The surface that this minibinder covered on the molybdopterin synthase catalytic subunit ran from a methionine-bearing helix, across a hydrophobic loop, to strands carrying two tryptophans. Charged side chains lay around its edges.

The target sequence was: MIEITSHNIDVQKVIQAAYSADCGAVNVFIGTVRDHSRGKTIRHLEYEAYPPMAEKMIHRIIEEMKQRWDVRRVAVSHRTGRLKIGDIAVVIAVATPHRKDAFEACQYCIDRLKQIVPIWKKEVSVDGETWVDSHA

The starting binder, 82 residues long, was: DSEKDRFIAQLKFFIIFANILNSPEHGQDVFDFLLFIVKKAGSKKYENEVIDVYRENDVDDPTFVSRLIALAERILREVKAQ

The two are predicted to dock like this:
């Protein structure tokens, strides 16, 4: 399951998509909108994506994970559009036979997603707005 | 300018993305993505420049993606200088 959606993420749906009878662990990452960033009070975030390439690059990350760990299933959902404080921006679920791989592969997945997936974040604060440079 | 900052962020990401996918099998996808970025920026000039690279070269040519990267790097420098 790979999903780029303008709707609220169904966390249970993402977790269930990763569940497999041959796995003893599912590790879940949930990214949420904080009320502050880089010393600023945040009012909301706006995410934009290029979905054709976002999905292709997430598929590439999953292939990288399977080359390094015994990863059986991966589910990823990322929200786009306007998100309020506390909203869920991303859910990653990684299923492995044993727990160590689930922890390591899930961390790799979110780190690589932020590096190579074409999804951009605008932070709207009380003082103005900024499109976040992923390399700043 | 929020629109300028978005264009800059998208070009920076494009350059990273295209360097990862710099092989002949990805030429069409890389072109489609750069075209999307320049169209979203509303620049007919840059849109035409991206189309010219596509029209003048074979997408399967080993240098095609590198030509798009070089173009994106020049556009980024020009936009930052504005």
């Amino acid at each position: 399951m790979i999903e780029i959606t303008s709707h609220n993420i169904d966390v249970q749906k993402v977790i269930q998509a990763a569940y497999s009878a041959d796995c003893g662990a599912v590790n879940v990452f949930i990214g949420t909108v904080r009320d502050h960033s880089r010393g600023k009070t945040i009012r909301h975030l706006e995410y934009e994506a290029y979905p054709p390439m976002a999905e292709k690059m997430i598929h590439r990350i999953i292939e990288e994970m399977k080359q390094r760990w015994d990863v059986r299933r991966v589910a990823v959902s990322h929200r786009t559009g306007r998100l309020k404080i506390g909203d869920i921006a991303v859910v990653i679920a990684v299923a492995t036979p044993h727990r160590k791989d689930a922890f390591e592969a899930c961390q790799y997945c979110i780190d690589r997603l932020k590096q190579i997936v074409p999804i951009w974040k605008k932070e709207v604060s009380v003082d103005g707005e900024t499109w976040v440079d992923s390399h700043a | 300018d929020s629109e300028k900052d978005r264009f800059i962020a998208q070009l920076k990401f494009f350059i990273i993305f295209a360097n990862i996918l710099n092989s002949p099998e990805h030429g069409q996808d890389v072109f489609d993505f750069l075209l999307f970025i320049v169209k979203k920026a509303g620049s007919k000039k840059y849109e035409n420049e991206v189309i010219d690279v596509y029209r003048e070269n074979d997408v399967d040519d080993p240098t095609f993606v590198s030509r798009l990267i070089a173009l994106a790097e020049r556009i980024l420098r020009e936009v930052k200088a504005q």

The binder's first helix stretched from the target's Trp131, past Trp120, to Met57, while its second helix lay against the target's Tyr50 and Lys56. All structures here were predicted, and each substitution's effect was judged from a computed assessment of the interface, with nothing measured. Substituted residues always belonged to the binder, and the starting design served as the first lead.

## Trial 1: Phe13 to Ile

We begin in the middle of the first helix, where Phe13 rested against the target's Ile116, Val117 and Trp120. Isoleucine scored about level with the start, which remained the lead. It kept Trp120 and exchanged the other partners for Pro118 and Asp133, apparently an even trade.

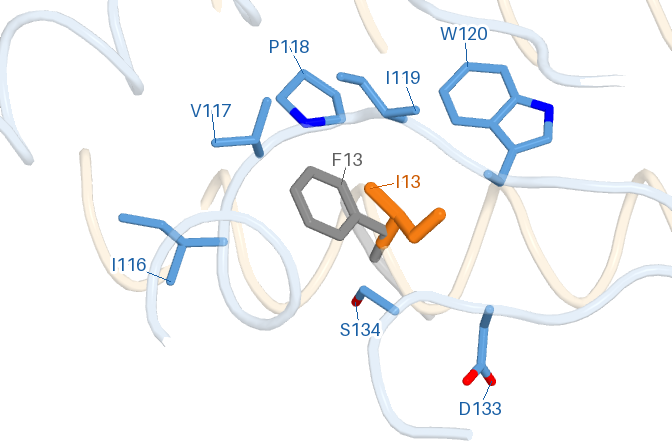
Phe13 to Ile, with the old side chain gray, the new one orange, and target residues including Ile116, Pro118 and Trp120 blue. Here and below, any dashes link polar atoms that lie close in one sampled model; the discussion ignores those that don't recur across predictions.

## Trial 2: Leu21 to Glu

Leu21, which touched the target's Met57, became a negatively charged glutamate. The calculation had no preference, and leucine stayed. Glu21 formed a salt bridge with the target's Arg60, but the binder's Ile20 lost contact with Arg60 and Ile116, perhaps cancelling any benefit.

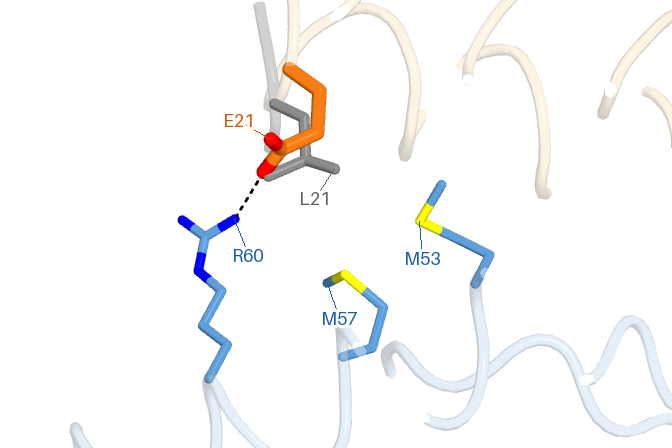
Leu21 to Glu beside the target's Met53, Met57 and Arg60.

## Trial 3: Ser2 to Val

At the beginning of the first helix, Ser2 hydrogen-bonded to the target's Trp131. Substituting valine made no appreciable difference, so the lead stood. A nonpolar contact with the target's Glu129 replaced the hydrogen bond and seemed to be worth about as much.

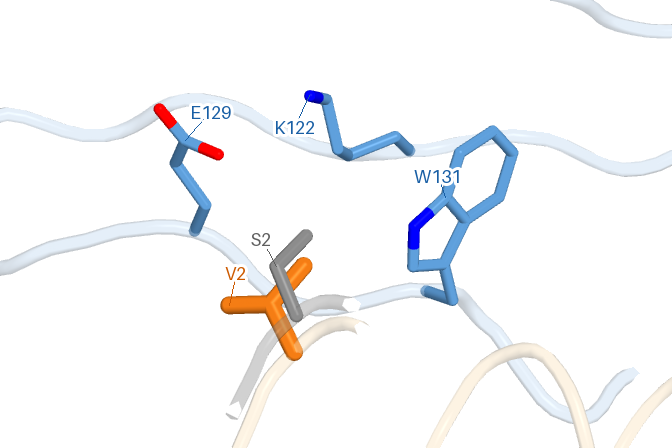
Ser2 to Val near the target's Lys122, Glu129 and Trp131.

## Trial 4: Phe36 to Ile

On the second helix, Phe36 leaned on the target's Tyr50. Isoleucine tied with the current lead and was not kept. It also reached Tyr50, suggesting that this contact did not require an aromatic partner.

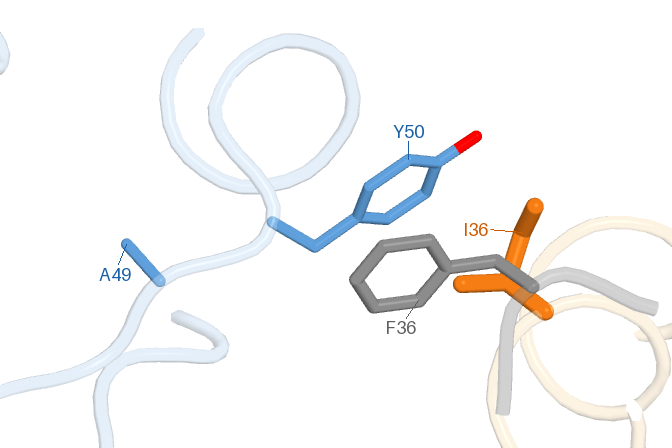
Phe36 to Ile beside the target's Ala49 and Tyr50.

## Trial 5: Ala9 to Leu

Ala9, on the first helix, only grazed the target's Trp120. Leucine was strongly favored by the calculation, and this design became the current lead. The longer side chain settled against the target's Trp120, Trp131, Val132 and Asp133. It probably filled a space that alanine's methyl group had left open, burying hydrophobic surface with a residue well suited to a helix.

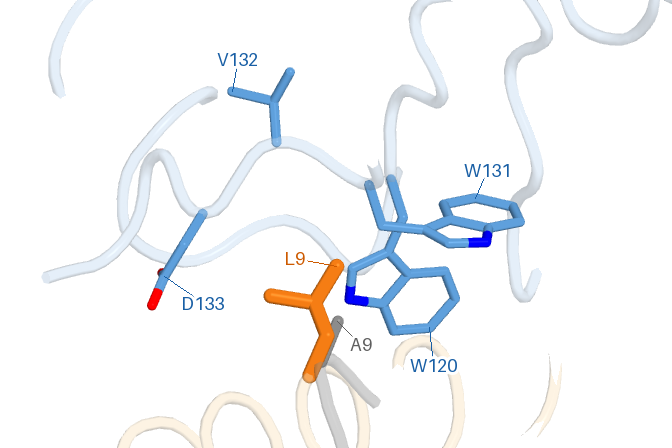
Ala9 to Leu among the target's Trp120, Trp131, Val132 and Asp133.

## Trial 6: Arg6 to Phe

Arg6 formed a salt bridge with the target's Glu48 and lay along Trp131. With phenylalanine there, the design scored about the same, and arginine stayed. The ring touched Glu48, Trp120 and Trp131, which may have offset losing both the salt bridge and a hydrogen bond from the binder's Gln10 to Glu48.

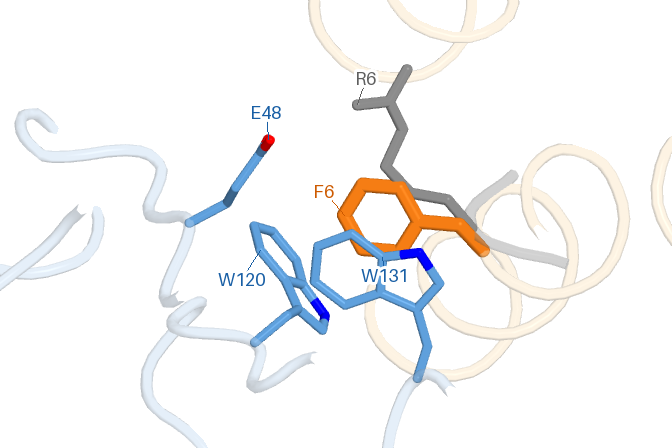
Arg6 to Phe with the target's Glu48, Trp120 and Trp131.

## Trial 7: Phe13 to Leu

In the current lead, Phe13 contacted the target's Ile116, Val117, Pro118, Trp120 and His135. Leucine was neither favored nor disfavored, and was set aside. It held only Trp120 and His135, while the binder's Phe17 left the target's Met53 and Met57 to cover the vacated patch. The neighbor thus appeared to compensate.

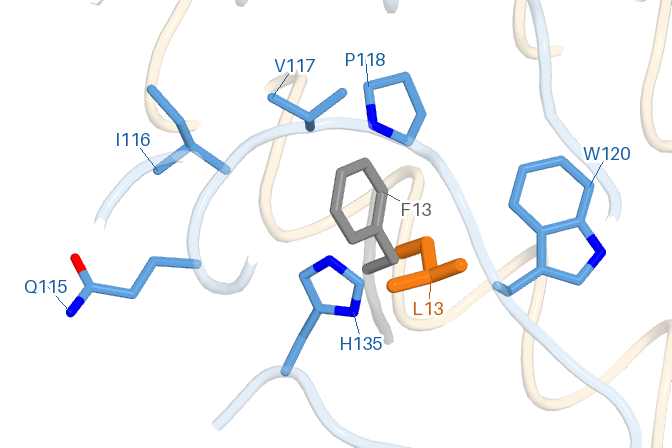
Phe13 to Leu near the target's Ile116, Pro118, Trp120 and His135.

## Trial 8: Ser2 to Ile and Phe36 to Trp

This trial changed both Ser2, the hydrogen-bond partner of the target's Trp131, and Phe36, which lay against Tyr50. The pair scored above the current lead, and both substitutions were carried forward.

Ile2 nestled against the target's Lys122, Glu129, Thr130 and Trp131, and Trp36 spread across Glu48, Ala49, Tyr50 and Trp120, although the binder's Ile16 lost the target's His135. Broader coverage of the strands was a plausible reason for the gain, but neither substitution could be credited alone.

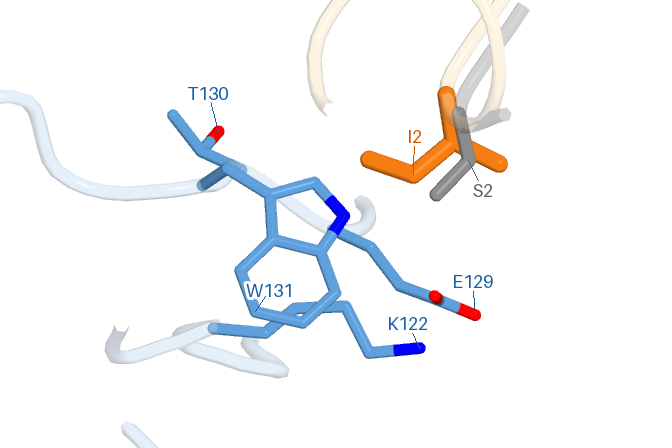
Ser2 to Ile beside the target's Lys122, Glu129, Thr130 and Trp131.

## Trial 9: Phe33 to Tyr

Phe33, on the second helix, sat among the target's Tyr50, Pro118 and Trp120, and tyrosine added just a hydroxyl. The variant scored far below the current lead and was dropped. Tyr33 kept those partners and added Met53. Elsewhere, the binder's Trp36 lost the target's Glu48, and its Ile16 regained His135. These shifts hardly explained so large a fall, though the hydroxyl may have been costly to bury in a snug, nonpolar site.

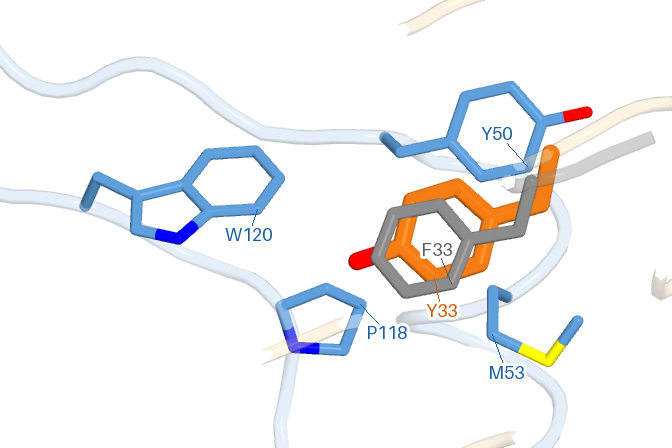
Phe33 to Tyr among the target's Tyr50, Met53, Pro118 and Trp120.

## Trial 10: Ile2 to Phe

Ile2, lying on the target's Lys122, Glu129, Thr130 and Trp131, gave way to an aromatic ring. The calculation strongly disfavored this, so isoleucine remained. Only the Thr130 contact disappeared, which seemed too little to account for the result. Possibly the large, rigid ring fitted these strands poorly.

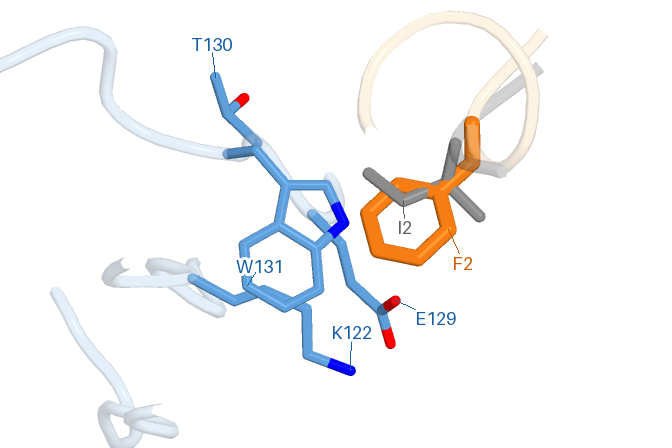
Ile2 to Phe against the target's Lys122, Glu129, Thr130 and Trp131.

## Trial 11: Ile20 to Leu

Late in the first helix, Ile20 touched the target's Ile116. Its isomer leucine scored on a par with it and was not adopted. Leu20 kept Ile116 and also reached Arg60, so either branching pattern appeared acceptable.

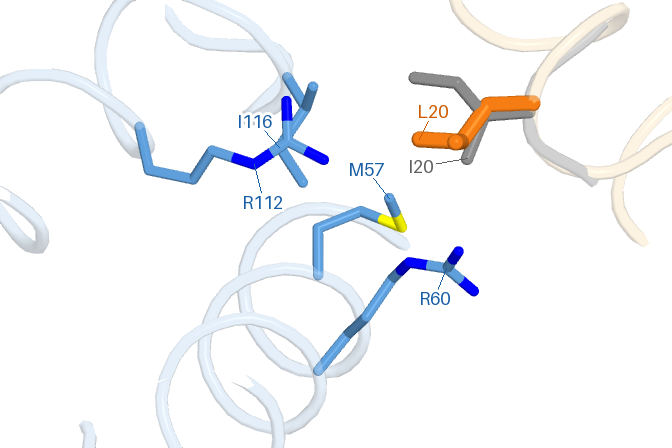
Ile20 to Leu near the target's Met57, Arg60 and Ile116.

## Trial 12: Phe17 to Ile

Phe17 rested on the target's Met53 and Met57. With isoleucine, the design scored far above the current lead and replaced it. Ile17 kept both methionines and added Ile116 and Pro118, linking the target's helix to its hydrophobic loop.

Nearby, the binder's Ile16 gained the target's His135, and its Ile20 gained Met57 and Arg60, while its Leu9 lost Trp131 and its Asp29 lost Met53. The smaller side chain probably let this part of the helix seat more closely.

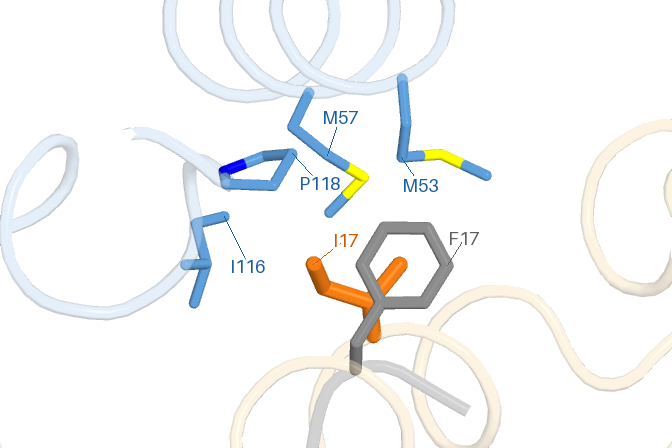
Phe17 to Ile among the target's Met53, Met57, Ile116 and Pro118.

## Trial 13: Phe33 to Trp

By now Phe33 touched the target's Tyr50, Met53, Pro118 and Trp120. Tryptophan was disfavored, leaving the lead unchanged. It met the same partners, while the binder's Ile20 lost the target's Met57 and its Leu9 regained Trp131. As with tyrosine, a larger side chain may have crowded a site that phenylalanine already filled.

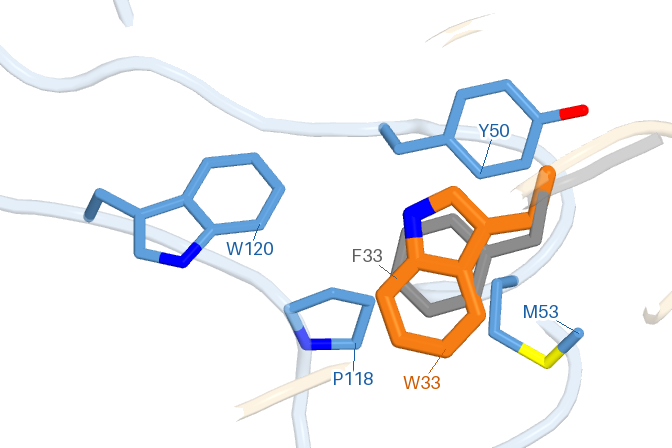
Phe33 to Trp with the target's Tyr50, Met53, Pro118 and Trp120.

## Trial 14: Ile2 to Val

Ile2, still against the target's Lys122, Glu129, Thr130 and Trp131, was shortened by one carbon. The result was essentially a tie, and isoleucine stayed. Valine touched only Glu129, so the other contacts seemed dispensable. This hinted, without proving it, that Trp36 had mattered more in trial 8.

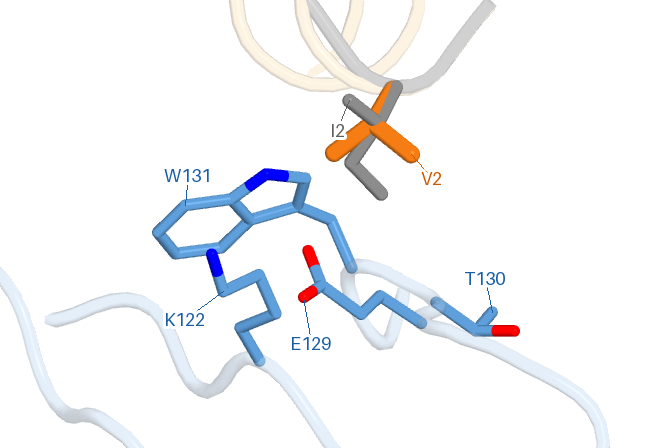
Ile2 to Val near the target's Lys122, Glu129, Thr130 and Trp131.

## Trial 15: Ile2 to Val and Phe13 to Met

The same shortening of Ile2 was paired with replacing Phe13, which contacted the target's Ile116, Val117, Trp120 and His135. Together they scored level with the current lead, and neither was kept. Val2 again touched only the target's Glu129, while Met13 exchanged His135 for Gln115 and Pro118. Among other shifts, the binder's Lys12 lost its salt bridge to the target's Asp133. Gains and losses apparently balanced.

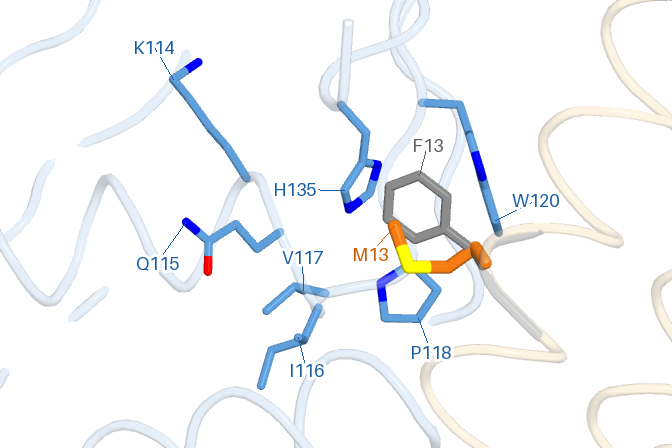
Phe13 to Met, from the paired substitutions, near the target's Gln115, Ile116, Pro118 and Trp120.

## Trial 16: Leu21 to Met and Asp29 to Glu

Leu21 lay against the target's Met53, Lys56 and Met57, and Asp29 formed a salt bridge with Lys56. The calculation was indifferent to lengthening both, so the lead stood. Met21 kept the same partners and Glu29 kept the bridge. That conserved chemistry may have sufficed, even though the binder's His26 let go of Lys56 and its Ile20 lost Met57.

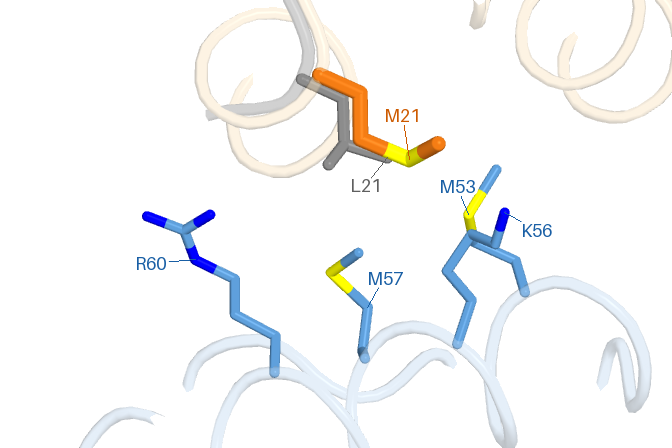
Leu21 to Met beside the target's Met53, Lys56, Met57 and Arg60.

## Trial 17: Arg6 to Lys and His26 to Asn

Arg6 paired with the target's Glu48 and touched Trp131, while His26, on the second helix, hydrogen-bonded to the target's Lys56. The double substitution scored much like the current lead and was not retained. Lys6 reproduced arginine's contacts and Asn26 preserved the hydrogen bond, which likely explained the tie.

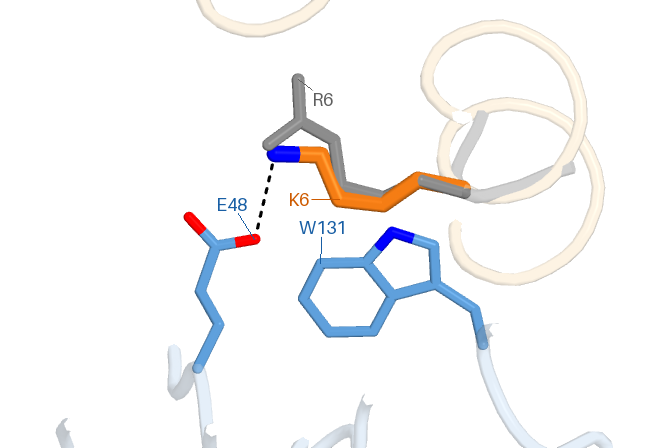
Arg6 to Lys with the target's Glu48 and Trp131.

## Trial 18: Phe13 to Met

Here methionine alone replaced Phe13, the partner of the target's Ile116, Val117, Trp120 and His135. It scored neither above nor below the current lead, and phenylalanine stayed. Met13 ran along the target from Gln115 to Pro118 and kept Trp120, while the binder's Leu9 traded Trp120 for Trp131. As with isoleucine and leucine, hydrophobic character seemed to matter more here than shape.

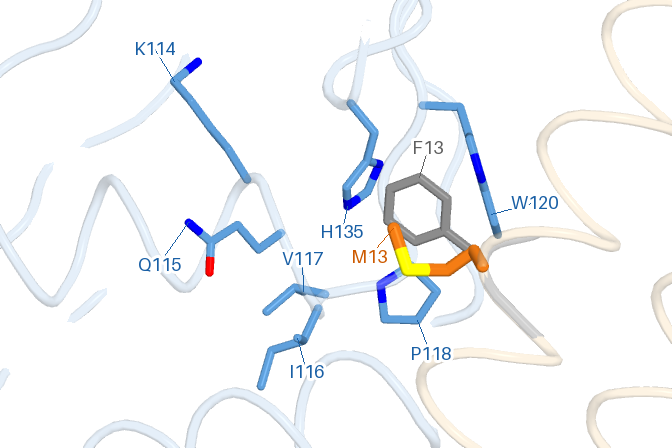
Phe13 to Met alone, near the target's Gln115, Val117, Pro118 and Trp120.

## Trial 19: Arg6 to Pro

Arg6, bridging to the target's Glu48 and resting on Trp131, became proline. This scored below the current lead and was discarded. Pro6 kept Trp131 but lost the salt bridge. The binder's Ile2 came away from the target's Lys122, Glu129 and Trp131, while its Glu3 gained a backbone hydrogen bond to Trp131. Phenylalanine had given up the same bridge without penalty, so the likelier cause was distortion of the helix by proline, which lacks a backbone amide hydrogen.

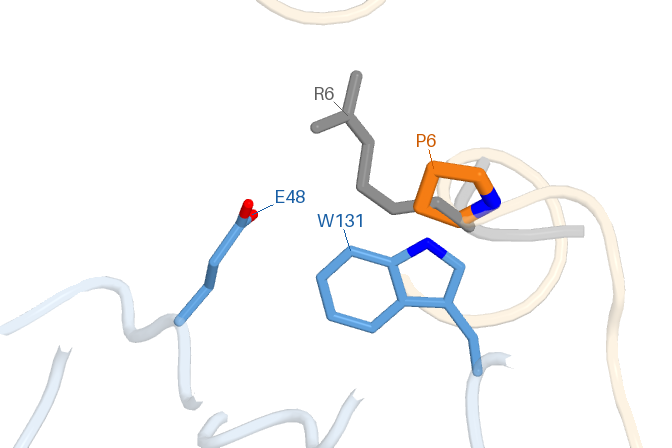
Arg6 to Pro beside the target's Glu48 and Trp131.

## What the predictions favored

The best design overall came from trial 12 and carried Ser2 to Ile, Ala9 to Leu, Phe17 to Ile and Phe36 to Trp. It scored far above the start, with a confidently predicted interface.

Its sequence was: DIEKDRFILQLKFFIIIANILNSPEHGQDVFDFLLWIVKKAGSKKYENEVIDVYRENDVDDPTFVSRLIALAERILREVKAQ

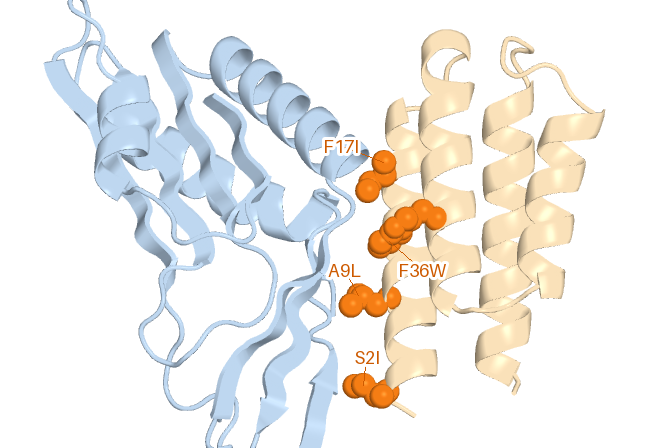
The final complex, with the target pale blue, the binder pale orange, and side chains that differ from the start as orange spheres.

So what did this target want? The predictions favored a hydrophobic face with carefully sized side chains. Binder position 9 called for leucine beside the target's Trp120, and position 17 for a compact isoleucine between the target's methionines and Pro118. On the second helix, Phe33 and Trp36 covered the target's Tyr50 and Trp120, although Trp36 was tested only together with Ile2. Binder positions 13 and 20 accepted every hydrophobic alternative tried.

Around that core, the binder's Arg6 and Lys40 paired with the target's Glu48, its Lys12 with Asp133, and its Asp29 with Lys56. Conservative changes at this rim were tolerated but brought no predicted gain. The choices to avoid, according to the calculation, were rings larger or more polar than phenylalanine at position 33, phenylalanine at position 2, and proline within the first helix at position 6.